Biochemist: The target is a bacterial lipoyl-binding domain-containing protein: MKMSIKMPRVGDTVDEVYLIMWKVAVGDVISVGSMIMEVETDKATVEVPSPVAGTVMELLYREGDEIKTGTAIVICESN

The starting nanobody, numbered sequentially rather than by an antibody scheme, is: QVQLVESGGGSVQAGGSLRLSCAASGSTISDYSMGWFRQAPGKEREGVAALNVAYGLIYYADSVKGRFTVSLDNAKNTVYLQMNSLKPEDTALYYCAASSNLDVFGLDPDEFDYWGQGTQVTVSA

The predicted pose of the binder on its target:
Amino acid sequence: MKMSIKMPRVGDTVDEVYLIMWKVAVGDVISVGSMIMEVETDKATVEVPSPVAGTVMELLYREGDEIKTGTAIVICESN
Amino acid sequence: QVQLVESGGGSVQAGGSLRLSCAASGSTISDYSMGWFRQAPGKEREGVAALNVAYGLIYYADSVKGRFTVSLDNAKNTVYLQMNSLKPEDTALYYCAASSNLDVFGLDPDEFDYWGQGTQVTVSA
């Protein structure tokens, strides 16, 4: 079963962030709470966990990209 | 009401490491947003790292990113700050703090309600 992970809101007024680095790669098995990426806001660096368990199938952004809250960032396969 | 007690401070040479602990009592730390703050003499208190427990987000000040790591041990009701590659500018009194507001985003000390008494970290050149 294929699932998309979406970019969570990381601040009350933060609508978009910059992707600093992925902490996972395609083929990695992740659990709920696994840190998947590090992003930068104007105020802080934020480590973002996965809300789901599964195998990483796709990473939908490249390092340096701007990511809007609510857009798909990772495609995972569960089971 | 949660009570917080920091420990693990001390003196180290630049490049050294320390691990701070914040033992909580009176409440479970999973019910709070937790943070680490520091204050050097003559400066305002500044955020170092914070854990938004409701969403699992971890915030770091840019000045400590890549050198400091926050972690939890729920079984011990304790929050840790692992400090590596310490610099003289990290010298400060370090505080553990908790917010009853689970929706705290970022490193603003005004969002935190409960504070420990602090543990001193001194980094010599």

Structural biologist: All the structures and outcomes here are computed predictions, with no binding measurements behind them.

Biochemist: What do the binder mutations G56W and F105R do in the first trial?

Structural biologist: G56 in CDR2 grazes target M35, E47 and P49, while F105 in CDR3 rests on target V10 and G11. The pair is predicted to impair binding greatly, and no reliable complex emerges. Tryptophan may crowd the interface, or arginine may replace the ring poorly.

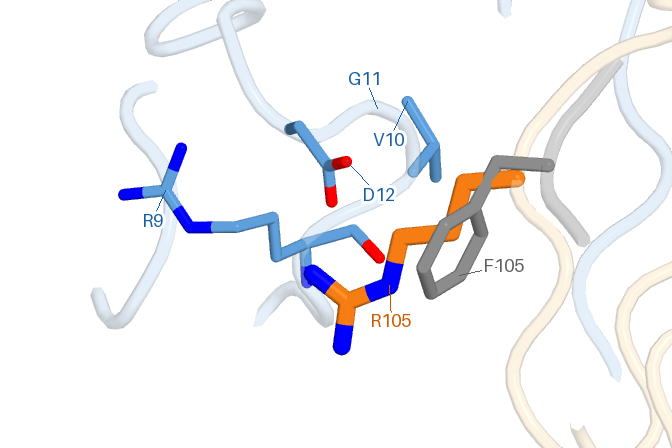
F105R beside target R9, V10, G11 and D12, with the old side chain gray, the new one orange and target residues blue. Here and below, any dashes link polar atoms that lie close in one sampled model; the text follows the consensus of the predictions, so the two can differ.

Biochemist: What about D31T and A54K, again on the starting design?

Structural biologist: Neither D31 in CDR1 nor A54 in CDR2 touches the target consistently. Predicted affinity rises, making this the incumbent, the design that further mutations build on. The new residues make no lasting contact either, so contacts don't explain the gain.

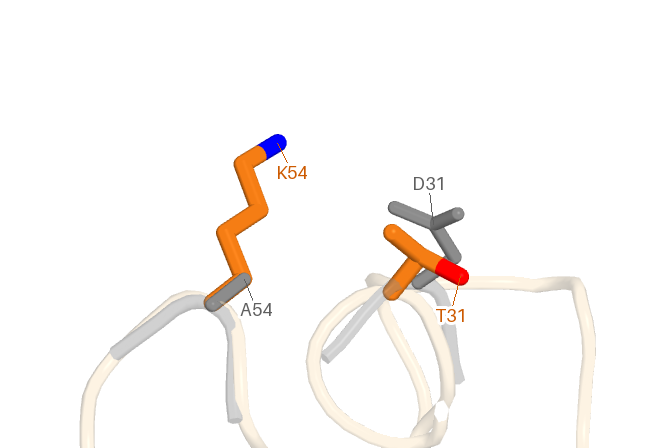
D31T and A54K, with no target residue near enough to draw.

Biochemist: How do Y59V and L107M fare?

Structural biologist: Y59 in CDR2 hydrogen-bonds to the target's V10 backbone and lies against V10 and V46; L107 in CDR3 brushes target A44. The predicted loss is large, with no dependable pose. Valine lacks tyrosine's reach and hydroxyl, a plausible cause, though L107M may contribute.

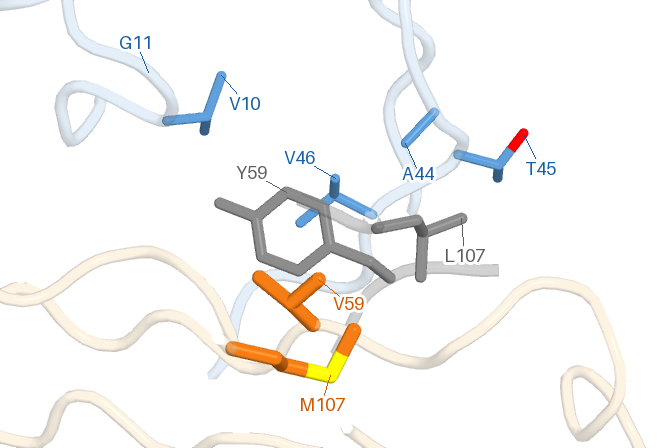
Y59V and L107M with target V10, G11, A44, T45 and V46.

Biochemist: And F105R paired with D108E?

Structural biologist: In the incumbent, F105 covers target V10, G11 and D12, while D108 has no stable partner on the target. This is expected to hurt. R105 lies along target R9, V10 and G11, and E108 just reaches target K43. Repulsion between the two arginines may be responsible.

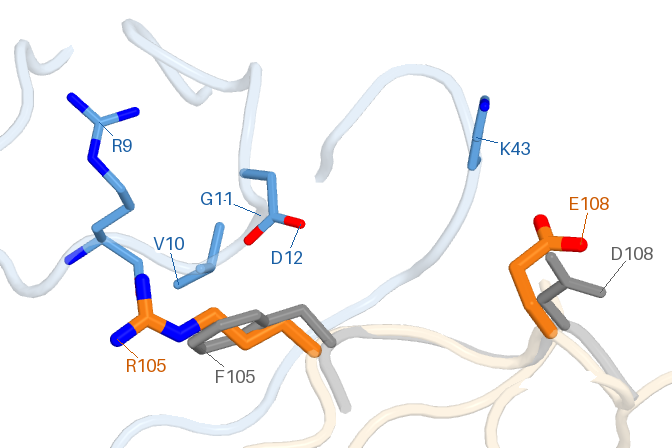
F105R and D108E with target R9 through D12 and K43.

Biochemist: What happens with L57K, I58T and Y59A in CDR2?

Structural biologist: L57 nestles against target V10, V46 and V48. I58 touches target M35 and shares a backbone hydrogen bond with target E47, and Y59 bonds to target V10. Predicted affinity falls sharply, and the binder cannot be placed reliably. Stripping so much nonpolar surface and putting a charge among valines probably undermines the packing.

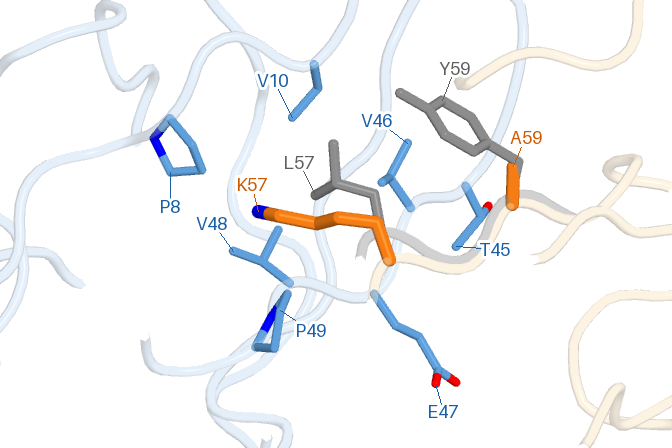
L57K and Y59A laid onto the earlier design's pose, near target P8, V10 and T45 through P49.

Biochemist: What do L57V and F105Y give?

Structural biologist: L57 meets those target valines, and F105 the target loop from V10 to D12. The combination is computed to be strongly unfavorable. Y105 keeps the loop contacts and binder Y55 gains target P8 and R9, but V57 loses target V10, and binder K65 loses its salt bridge to target E38. Valine may be too short, although its effect isn't isolated.

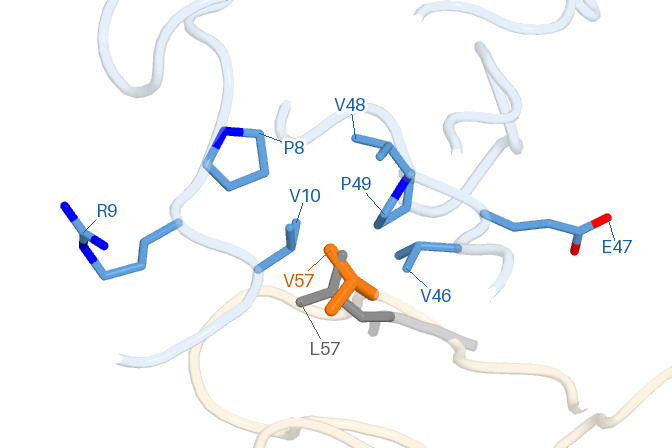
L57V among target P8 through V10 and V46 through P49.

Biochemist: How about G56N, I58M and F105H?

Structural biologist: G56 skims target M35, E47 and P49, I58 engages target M35 and E47, and F105 covers the target loop. Together they bring a large predicted loss. N56 and M58 keep the old contacts, and H105 even adds hydrogen bonds to target D12, so the contacts offer no clear explanation. Polar groups must shed water to form such bonds, which may cancel their benefit.

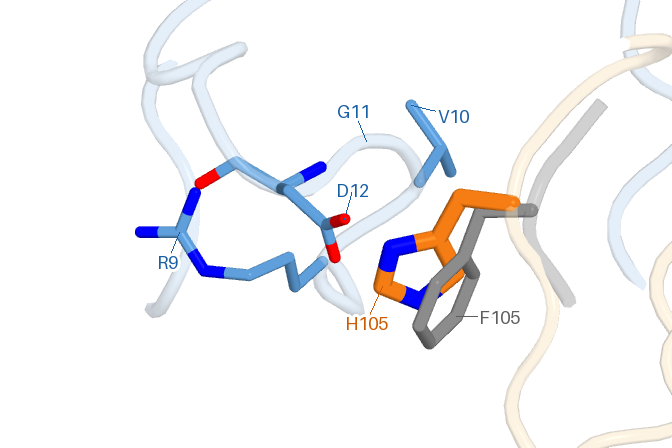
F105H against target R9, V10, G11 and D12.

Biochemist: What comes of L57K, Y59Q and D103N?

Structural biologist: L57 and Y59 share the target's valine patch, and D103 in CDR3 lightly touches target D12. This is expected to hurt badly, and no convincing pose results. As in the other L57K trial, Y59 changes too, so either the charge or the missing ring could be responsible.

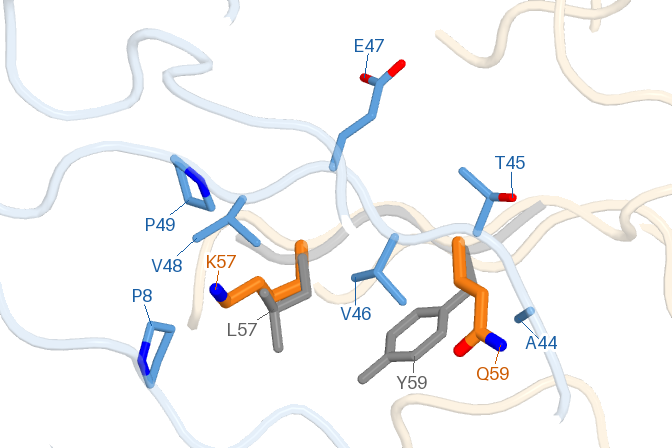
L57K and Y59Q laid onto the earlier design's pose, near target P8 and A44 through P49.

Biochemist: And Y55F, G56M and Y59F?

Structural biologist: Y55 and G56 both graze target P49, while Y59 packs against the valines and bonds to the target's V10 backbone. Predicted affinity falls steeply, leaving the binding geometry uncertain. Losing the hydroxyl at 59 or adding bulk at 56 could each matter.

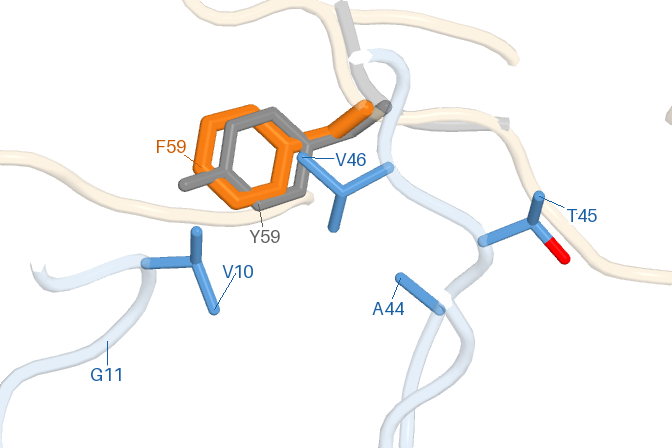
Y59F near target V10, G11, A44, T45 and V46.

Biochemist: What if Y59F comes with D103E instead?

Structural biologist: Y59 spans target V10 and V46, and D103 only brushes target D12. This is predicted to impair binding severely. E103 remains peripheral, while F59 keeps target V46 but loses both the bond and the packing with V10. That suggests the tyrosine hydroxyl ties the binder to the target loop, though a second mutation is present.

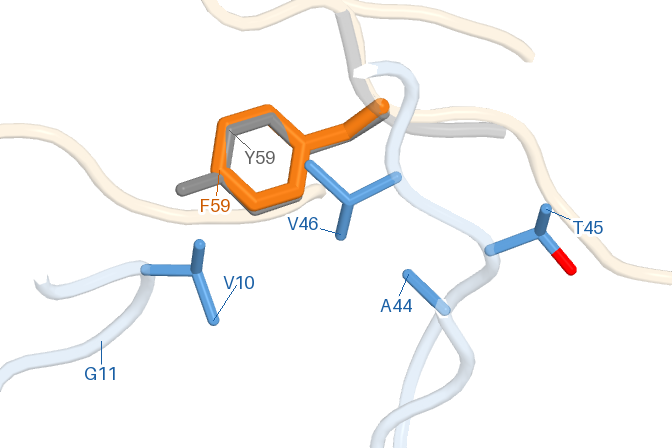
Y59F with target V10, G11 and A44 through V46.

Biochemist: Where do V53R and K54A lead?

Structural biologist: Neither CDR2 residue has a persistent target contact. Predicted binding is essentially unchanged, and the incumbent stays. R53 and A54 make none either. Lysine at 54 may be dispensable, or the neighboring arginine may stand in for its charge.

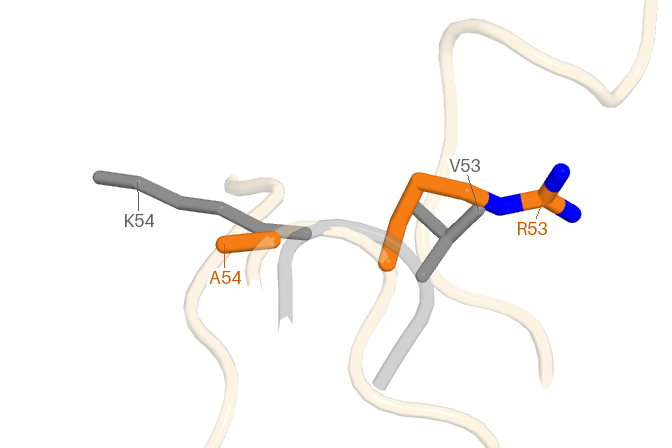
V53R and K54A, with no target residue within drawing distance.

Biochemist: What is the result of I58N, Y59N and F105G?

Structural biologist: I58 leans on target M35, Y59 on target V10 and V46, and F105 on the target loop. The set is computed to be highly unfavorable, with no trustworthy complex. Small or polar replacements probably leave too little surface to cover these patches.

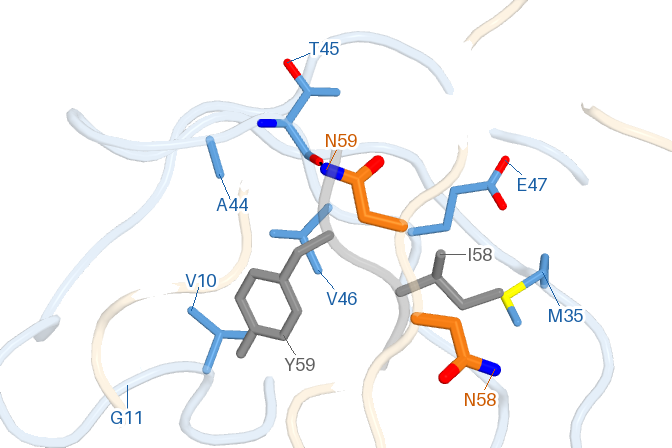
Y59N and I58N with target V10, G11, M35 and A44 through E47.

Biochemist: How do Y55E, L57F and I58L fare?

Structural biologist: Y55 skims target P49, L57 sits on the valines, and I58 meets target M35 and E47. This is a predicted gain and becomes the incumbent. F57 keeps the valines and adds target P8, R9 and P49. L58 retains its predecessor's contacts and also packs against target E47, while E55 stays marginal. Broader nonpolar contact might outweigh the loss of binder K65's salt bridge, but no single mutation can be credited.

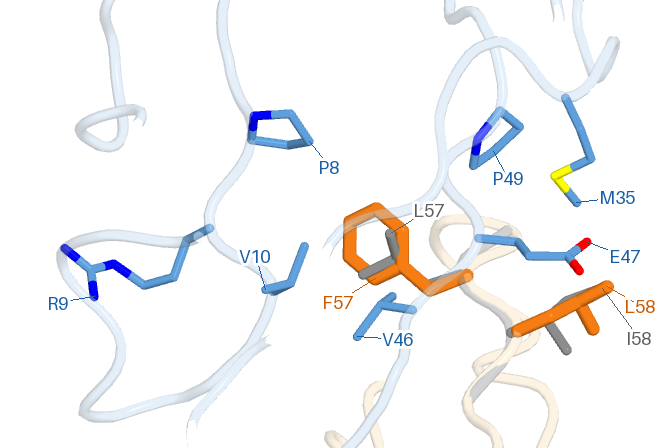
L57F and I58L with target P8 through V10, M35, V46, E47 and P49.

Biochemist: What about E55I and G56W on that design?

Structural biologist: E55 lightly touches target P49, and G56 grazes target M35, E47 and P49. The pair is expected to hurt greatly, and no pose is reliable. Both G56W trials end this way, suggesting that the position has little room or needs glycine's backbone flexibility.

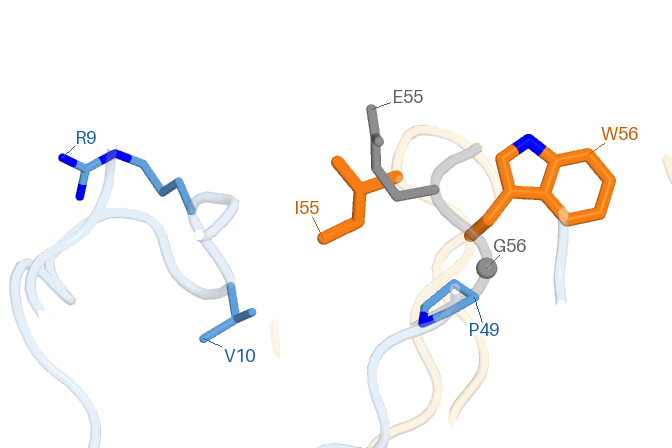
G56W and E55I laid onto the earlier design's pose, near target R9, V10 and P49.

Biochemist: And L58K with Y59L?

Structural biologist: L58 lies against target M35 and E47; Y59 bonds to target V10 and touches target V46. There is a large predicted loss, without a well-defined complex. Leucine cannot supply tyrosine's hydrogen bond, and lysine may suit the methionine poorly despite the nearby glutamate.

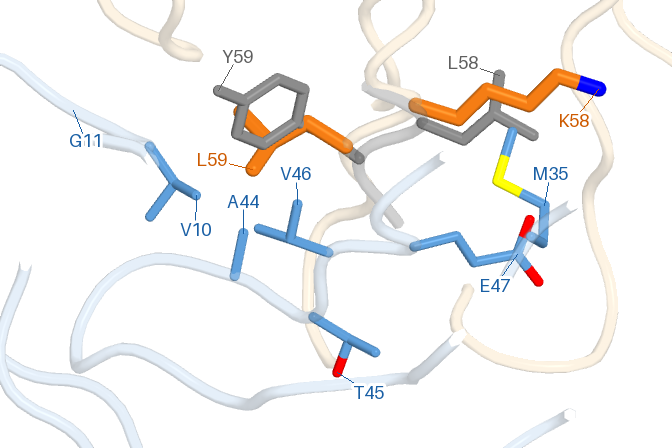
L58K and Y59L beside target V10, G11, M35 and A44 through E47.

Biochemist: What do V53T and F57L do?

Structural biologist: V53 has no regular target contact, whereas F57 spreads over target P8, R9, P49 and the valines. The pair is predicted to improve binding and is carried forward. L57 touches just the valines, but binder K65 regains its salt bridge to target E38, and binder F105 picks up target R9. Leucine may let the whole interface seat better, though T53 could act indirectly despite making no steady contact. The earlier gain therefore need not have come from phenylalanine.

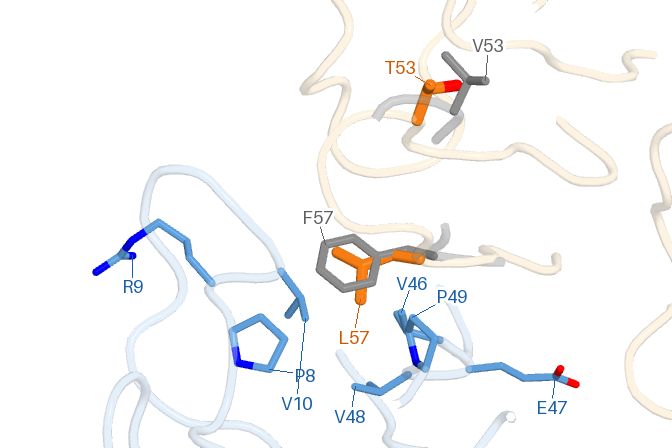
F57L and V53T with target P8 through V10 and V46 through P49.

Biochemist: How about L57I, L58F and Y59L?

Structural biologist: L57 covers the valines, L58 meets target M35 and E47, and Y59 links target V10 and V46. Predicted affinity falls a long way. I57 trades target V48 for P8, F58 adds target P49, and L59 touches only target A44. Target R9 forms a salt bridge with binder E55 but also sits near the like-charged binder K54. Losing tyrosine's contacts is a likely cause, consistent with every other replacement at 59.

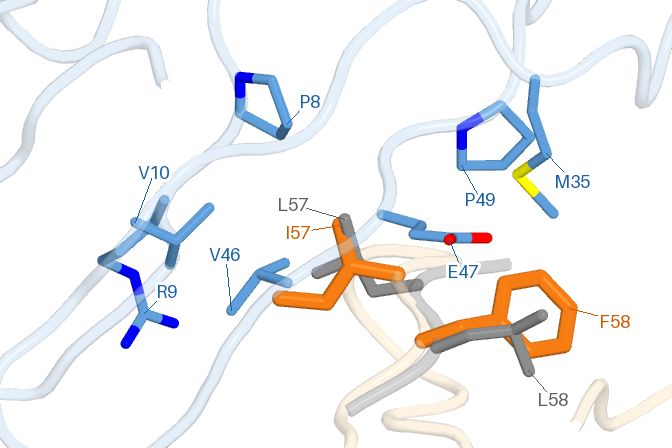
L57I and L58F with target P8 through V10, M35, V46, E47 and P49.

Biochemist: Which design comes out best overall?

Structural biologist: The incumbent carrying D31T, V53T, A54K, Y55E and I58L, which is predicted to bind far better than the start and has a confidently modelled interface: QVQLVESGGGSVQAGGSLRLSCAASGSTISTYSMGWFRQAPGKEREGVAALNTKEGLLYYADSVKGRFTVSLDNAKNTVYLQMNSLKPEDTALYYCAASSNLDVFGLDPDEFDYWGQGTQVTVSA

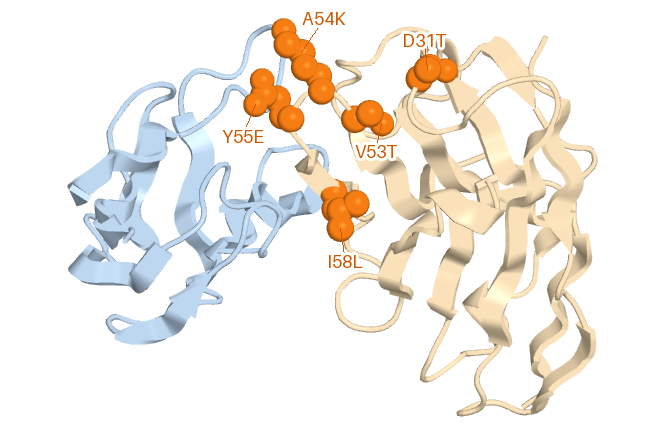
The whole final complex, with the target pale blue, the binder pale orange and side chains that differ from the start as orange spheres.

Biochemist: So what does this target want from a binder?

Structural biologist: The predictions favor CDR2 and the adjoining framework lying along a target strand, with backbone hydrogen bonds from binder L58 to target E47 and binder Y60 to target T45. Binder D62 also bonds to target T45, and binder K65 pairs with target E38, though one improved design lacks that bridge.

For the binder's side chains, they favor leucine at 57 on target V10, V46 and V48, with phenylalanine tolerated, and leucine or isoleucine at 58 on target M35. Tyrosine at 59 reaches the target's V10 backbone, and phenylalanine at 105 covers the target loop from R9 to D12.

They disfavor replacing binder Y59 or G56, shortening or charging position 57, and placing arginine at 105 beside target R9. These preferences are inferred from combined mutations. The predicted gains preserve the core chemistry, and most retained mutations lie at or beyond the edge of the interface, where contacts don't explain their effect.